Q: What is the target, and where does the binder sit on it?

A: It is a PPOX class F420-dependent oxidoreductase from Actinomycetota. The site spans strands, helices and loops, mixing exposed aromatic side chains with several lysines and arginines. The binder is a 64-residue miniprotein with two helices. All structures and binding outcomes here are computed predictions, not assay measurements.

Q: The target sequence is: MAIYENQYVSITTYTKDGSEKNCPIWIVGLDNKELGFTTDSTSWKVRRISHTPRVELRPCDSRGNVVEGTEVVSGFARLVSGHEFQTVHDAVKAKYGFQFSLIVFLGGIKNFFRKVSSSSCGVIITVD

The starting binder is: MSLEMQIKKREQLLTIEGSAGHLLEYIEEQEKKGKKADPETVDDWLRFISRVLGFLIESFRANN

Computed backbone of the complex, before any changes:
Amino acid sequence: MAIYENQYVSITTYTKDGSEKNCPIWIVGLDNKELGFTTDSTSWKVRRISHTPRVELRPCDSRGNVVEGTEVVSGFARLVSGHEFQTVHDAVKAKYGFQFSLIVFLGGIKNFFRKVSSSSCGVIITVD
Amino acid sequence: MSLEMQIKKREQLLTIEGSAGHLLEYIEEQEKKGKKADPETVDDWLRFISRVLGFLIESFRANN
């Protein structure tokens, strides 16, 4: 089972001194063996990725508990904006959101949703 | 509202409950050790919960 087929994934990011920090994310598969997720651009995980792009991913449950016996997926993360962010964002909405509601809503609410997520960025992970 | 949409809304609520429960357990465990919870960990988890909540709110507004 590919890691992006999981509903939740625990991402490990690293502090400058090498300490591990873990949290759940919503994960999507992208073209060319890349993975993606969206997060706040001001989050600590984004700051860690900015100086240490190495990340590890493990399937987890809705409480963030790692599923035993599952393979660790390692890779390098990069922060994205503009059209690359929109690609990741749309994939997240397609996987976890209500696609019909979003289509009907785009003209009426997209500016509100963008304001609520104004500090959002995308993260693209190249798996090795 | 379709059954699939009801199931997804329930899953999002359960995600918020589960992640918040995990975070509370983590904070309590640190306090039992005489420690303060790591603020970077708390921030990362709260931001994940907030993102799920944002999608849930959008879902309810779209259906009304």

What happens when binder lysine 9 goes to arginine and aspartate 44 to tyrosine?

A: The pair is predicted to bind worse than the parent sequence, meaning the best design so far, and is dropped. In the parent, Lys9 on the first helix rests against target Phe98, while Asp44 on the second forms salt bridges with target Lys45 and Arg48. Tyrosine lacks the charge for those bridges, a plausible cost, but the variant cannot be placed reliably on the target.

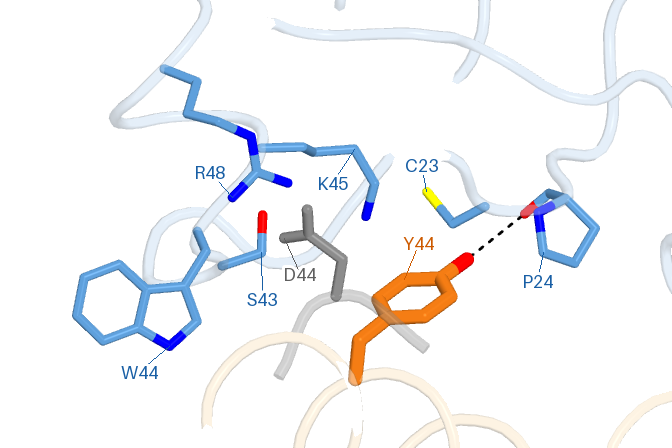
Binder aspartate 44 to tyrosine, with the old side chain in gray, the new in orange and target residues, including Lys45 and Arg48, in blue. Throughout, dashed lines are the polar contacts of just the one model drawn; some don't hold up in repeat predictions, and the text doesn't count them.

Q: What about arginine 47 to aspartate?

A: It is predicted to bind far more tightly and becomes the parent sequence. Arg47, on the second helix, pairs with target Asp40 and hydrogen-bonds to Thr42. Asp47 instead forms a salt bridge with target Lys45 and hydrogen bonds to Thr39 and the Asp40 backbone. These apparently outweigh having the negative charge of Asp40 nearby.

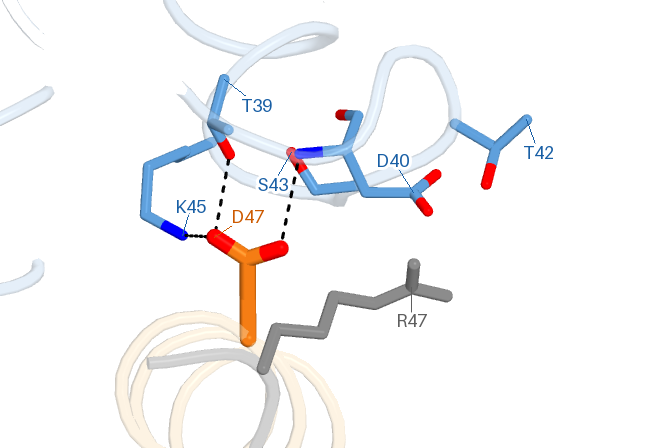
Binder arginine 47 to aspartate, with target Thr39, Asp40, Thr42 and Lys45.

Q: And threonine 41 to glutamate with valine 52 to leucine?

A: This round scores below the parent, so neither stays. On the second helix, Thr41 only grazes target Lys21, whereas Glu41 forms a salt bridge with it, and position 52 meets target Trp26 either way. Elsewhere, binder Lys8 and Trp45 lose hydrogen bonds to the target backbone, which may cost more than the new bridge supplies.

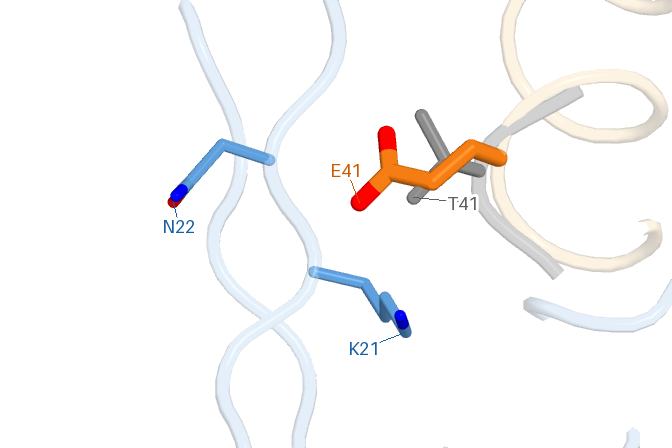
Binder threonine 41 to glutamate, beside target Lys21 and Asn22.

Q: How does alanine 62 to isoleucine fare?

A: Predicted binding is about the same, and alanine stays. Near the end of the second helix, the larger side chain merely trades a glancing contact with target Phe100 for one with Val104.

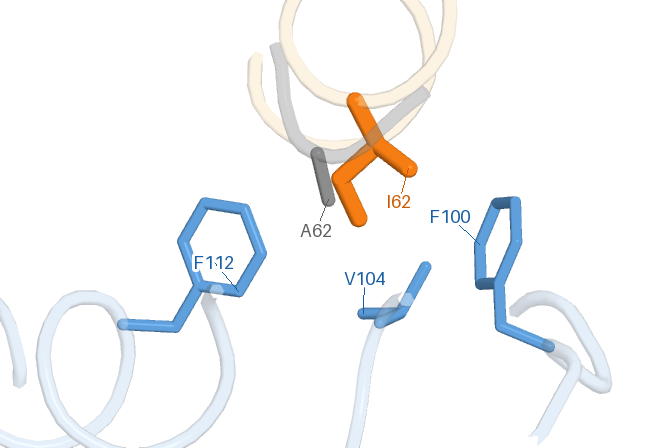
Binder alanine 62 to isoleucine, near target Phe100, Val104 and Phe112.

Q: What about methionine 5 to leucine plus phenylalanine 55 to histidine?

A: They score about level with the parent and are not kept. On the first helix, Leu5 gives up methionine's contact with target Phe98. On the second, Phe55 lies against target Trp26, His89, Val92 and Lys93, while the smaller histidine retains only Trp26 and Lys93. The contacts do not explain why these losses are tolerated.

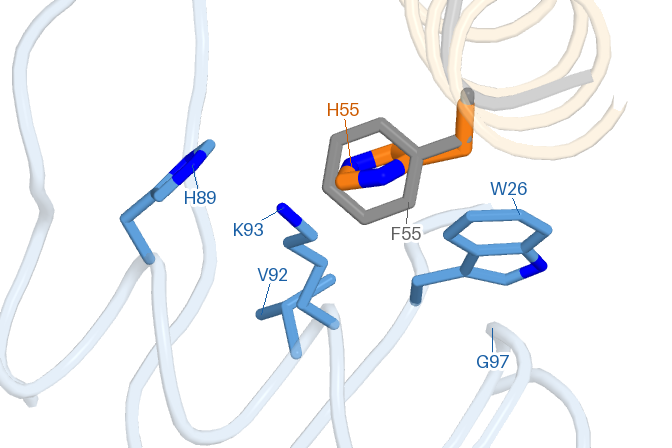
Binder phenylalanine 55 to histidine, among target Trp26, His89, Val92 and Lys93.

Q: And aspartate 47 to glutamate?

A: There is no clear change in predicted binding, so aspartate remains. Glutamate preserves the bonds to target Thr39 and the Asp40 backbone, along with the Lys45 salt bridge. This suggests that the carboxylate matters more than side-chain length here.

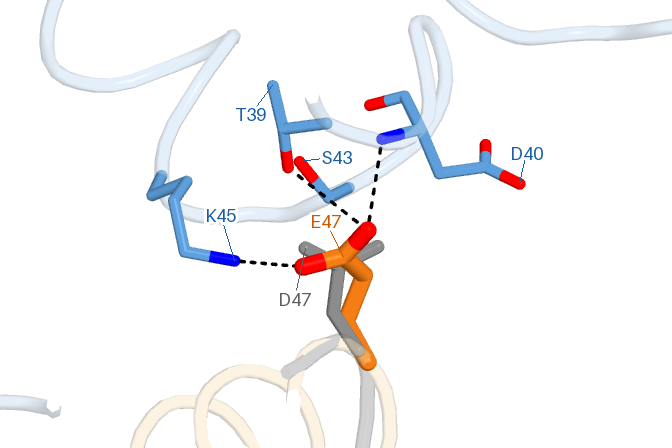
Binder aspartate 47 to glutamate, with target Thr39, Asp40 and Lys45.

Q: What does phenylalanine 48 to glutamate do?

A: The variant is predicted to bind far more weakly and is set aside. Phe48, midway along the second helix, nestles against target Tyr8, Pro24, Ile25 and Trp26. With glutamate, no dependable bound arrangement emerges. A charge probably suits this largely nonpolar patch poorly, since it must shed water without gaining a partner.

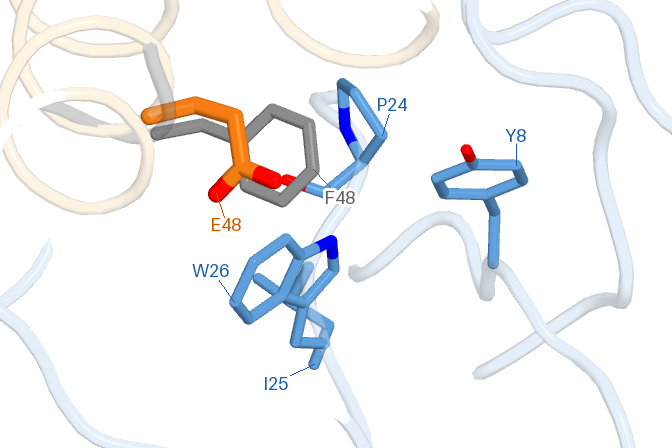
Binder phenylalanine 48 to glutamate, with target Tyr8, Pro24, Ile25 and Trp26.

Q: How about glutamate 31 to leucine with aspartate 43 to glutamate?

A: Together they score below the parent, which stands. Position 31, on the first helix, makes no lasting target contact in either form. On the second, Asp43 hydrogen-bonds to the backbone of target Trp44, while Glu43 bonds to its side chain. Neighbouring contacts are both gained and lost, leaving the cause unclear.

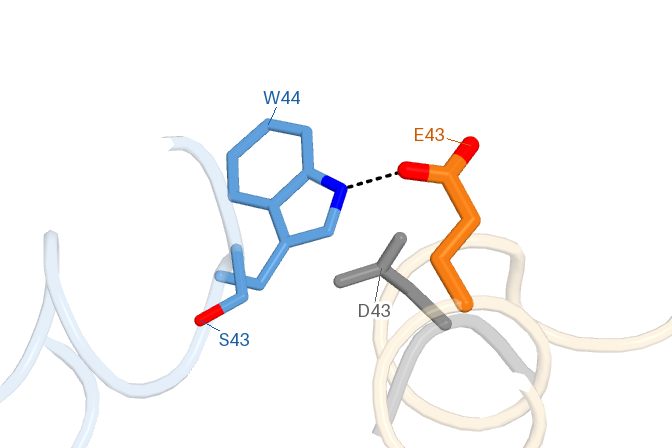
Binder aspartate 43 to glutamate, beside target Ser43 and Trp44.

Q: And threonine 15 to serine with phenylalanine 60 to tryptophan?

A: This combination is predicted to bind worse and is dropped. Ser15, on the first helix, keeps threonine's hydrogen bond and packing with target Tyr8. Either ring at position 60, on the second, only brushes target Phe98. Binder Lys8 loses its bond to the backbone of target Lys95, but that also happens in the histidine round without harm, so it is a weak explanation.

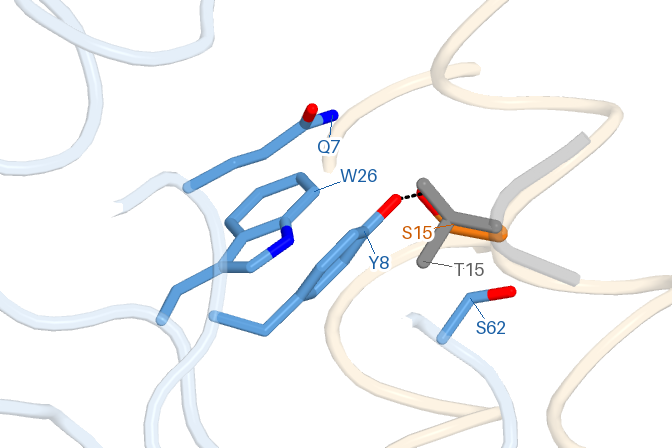
Binder threonine 15 to serine, near target Gln7, Tyr8 and Ser62.

Q: What comes of lysine 9 to methionine and serine 59 to aspartate?

A: The pair scores far above the parent, and both mutations carry forward. Asp59, late in the second helix, keeps serine's packing and backbone hydrogen bond with target Phe98 and adds a salt bridge to Lys93. Met9 touches Phe98 more lightly than lysine does. The new bridge is an appealing explanation, but neither mutation is tried alone.

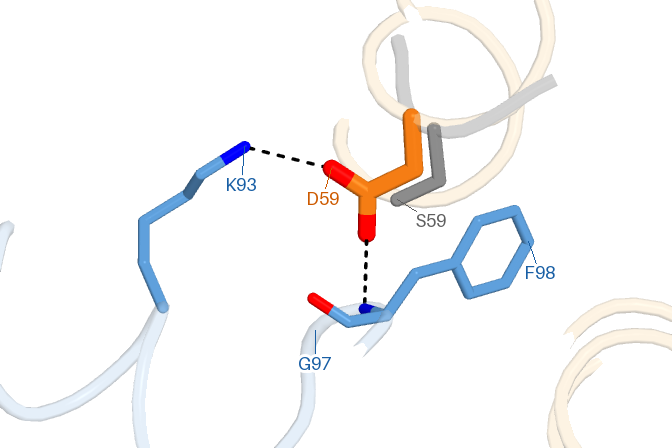
Binder serine 59 to aspartate, with target Lys93, Gly97 and Phe98.

Q: What about phenylalanine 55 to tyrosine?

A: It is predicted to bind about equally well, so phenylalanine stays. The ring keeps the same neighbours, and its hydroxyl adds hydrogen bonds to target Thr38 and His89. Those may only repay the cost of taking the hydroxyl out of water.

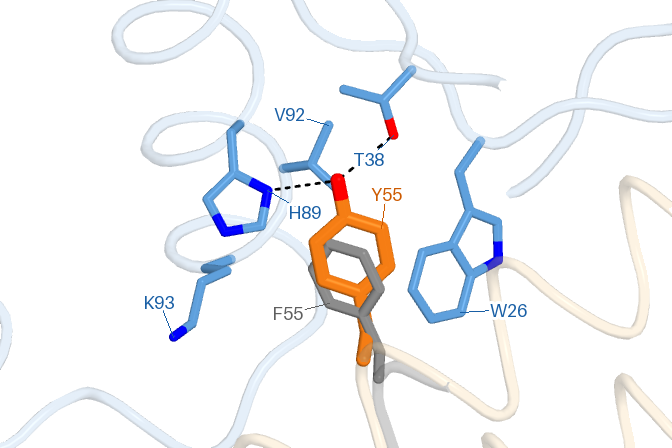
Binder phenylalanine 55 to tyrosine, among target Trp26, Thr38, His89 and Lys93.

Q: And arginine 51 to asparagine?

A: This mutation is predicted to bind better and joins the parent sequence. Arg51, on the second helix, lies along target Thr38 and Thr39, bonding to the Thr39 backbone and Ser120. Asn51 simply hydrogen-bonds to Thr38, while binder Asp47 gains contact with target Ser43. A short, neutral side chain may fit more easily, with less flexibility to lose on binding.

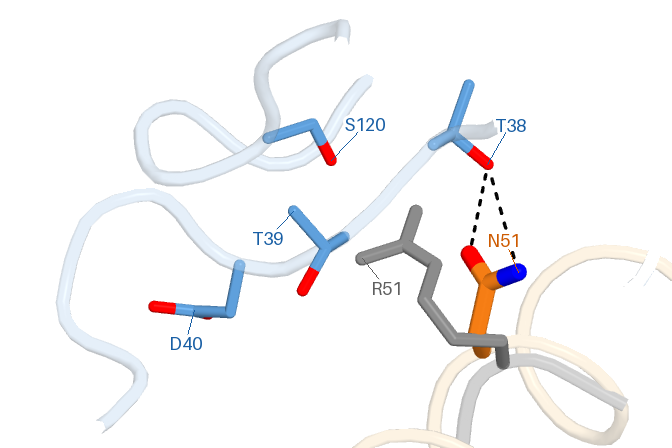
Binder arginine 51 to asparagine, with target Thr38, Thr39 and Ser120.

Q: How do methionine 5 to phenylalanine and aspartate 44 to glutamate do?

A: The variant is predicted to bind more weakly, and neither is kept. Position 5 still meets target Phe98. Glu44 retains aspartate's contacts with target Cys23 and Arg48, adding packing against Lys21 and a Lys45 salt bridge. A backbone hydrogen bond to Lys45 disappears, and binder Lys8 leaves Phe98, but these mixed changes identify no clear cause.

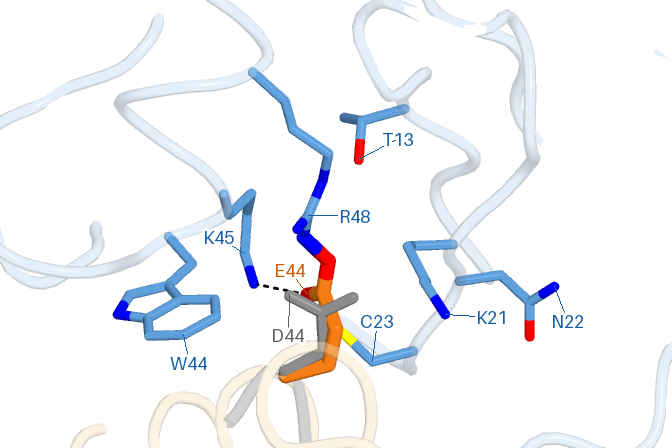
Binder aspartate 44 to glutamate, with target Lys21, Cys23, Lys45 and Arg48.

Q: What about methionine 5 to glutamine with leucine 14 to lysine?

A: The round scores about even, leaving the parent in place. Both sit on the first helix, where Gln5 leans on target Phe98 as methionine does, and position 14 still only skims target Ser62.

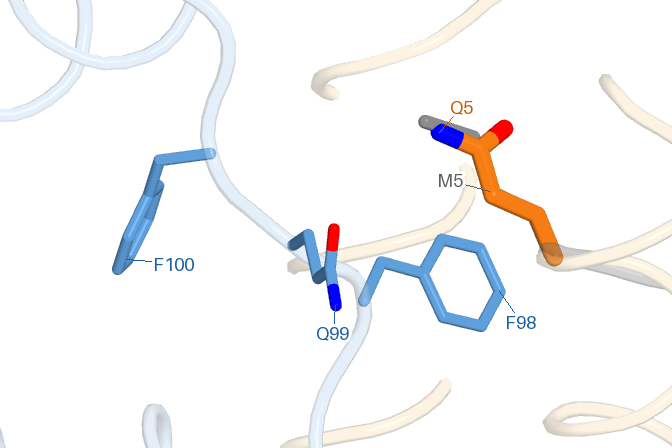
Binder methionine 5 to glutamine, near target Phe98, Gln99 and Phe100.

Q: And glutamate 58 to asparagine?

A: Predicted binding hardly moves, and glutamate stays. Glu58, on the second helix, bridges to target Lys93 and touches Arg114, whereas Asn58 just grazes Lys115 and Val116. The bridge may be dispensable because binder Asp59 also pairs with Lys93.

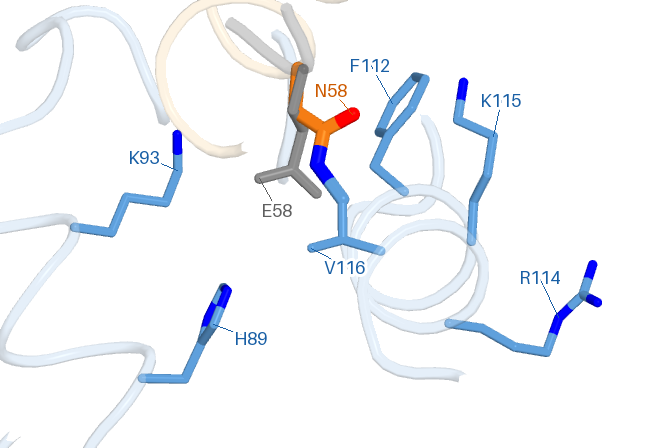
Binder glutamate 58 to asparagine, with target Lys93, Arg114, Lys115 and Val116.

Q: What does arginine 61 to tyrosine do?

A: It scores below the parent and is dropped. Arg61, near the end of the second helix, has no persistent target contact, while tyrosine settles against target Arg114. That added contact does not account for the decline.

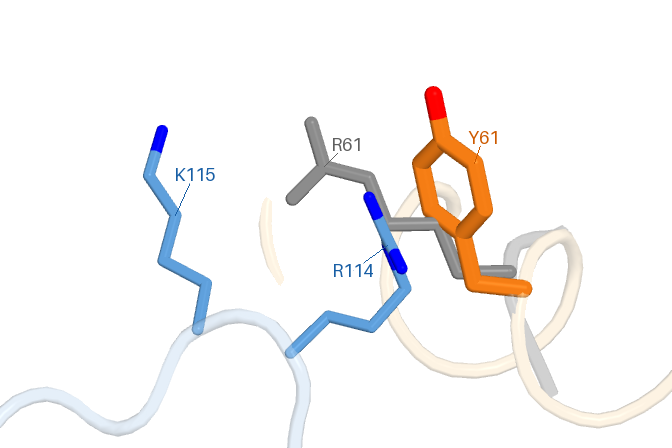
Binder arginine 61 to tyrosine, beside target Arg114 and Lys115.

Q: Which design comes out best overall?

A: The one carrying lysine 9 to methionine, arginine 47 to aspartate, arginine 51 to asparagine and serine 59 to aspartate. It is predicted to bind far better than the start, with a confidently modelled interface.

Its sequence is: MSLEMQIKMREQLLTIEGSAGHLLEYIEEQEKKGKKADPETVDDWLDFISNVLGFLIEDFRANN

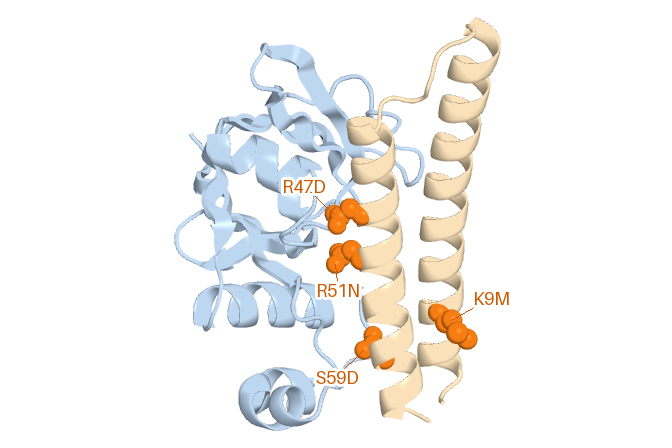
The whole final complex, with the target in pale blue, the binder in pale orange and side chains that differ from the start as orange spheres.

Q: So what does this target want from a binder?

A: The predictions favor an aromatic core on the second helix: binder Trp45 against target Cys23 and Pro24, Phe48 on the patch around Ile25, and a ring at 55 between Trp26 and Lys93. The first helix supports it by contacting target Tyr8 and Phe98.

Around that core, they favor carboxylates facing the target's positive residues: Asp44 toward Arg48, aspartate or glutamate at 47 toward Lys45, and Asp59 toward Lys93, the last supported only together with binder Met9. At 51, asparagine is preferred to arginine.

They argue against glutamate at 48, arginine at 47 and tyrosine at 61, and, from paired mutations only, against enlarging Asp44. Extra contacts alone are a poor guide, since several variants gain them without any gain in predicted binding.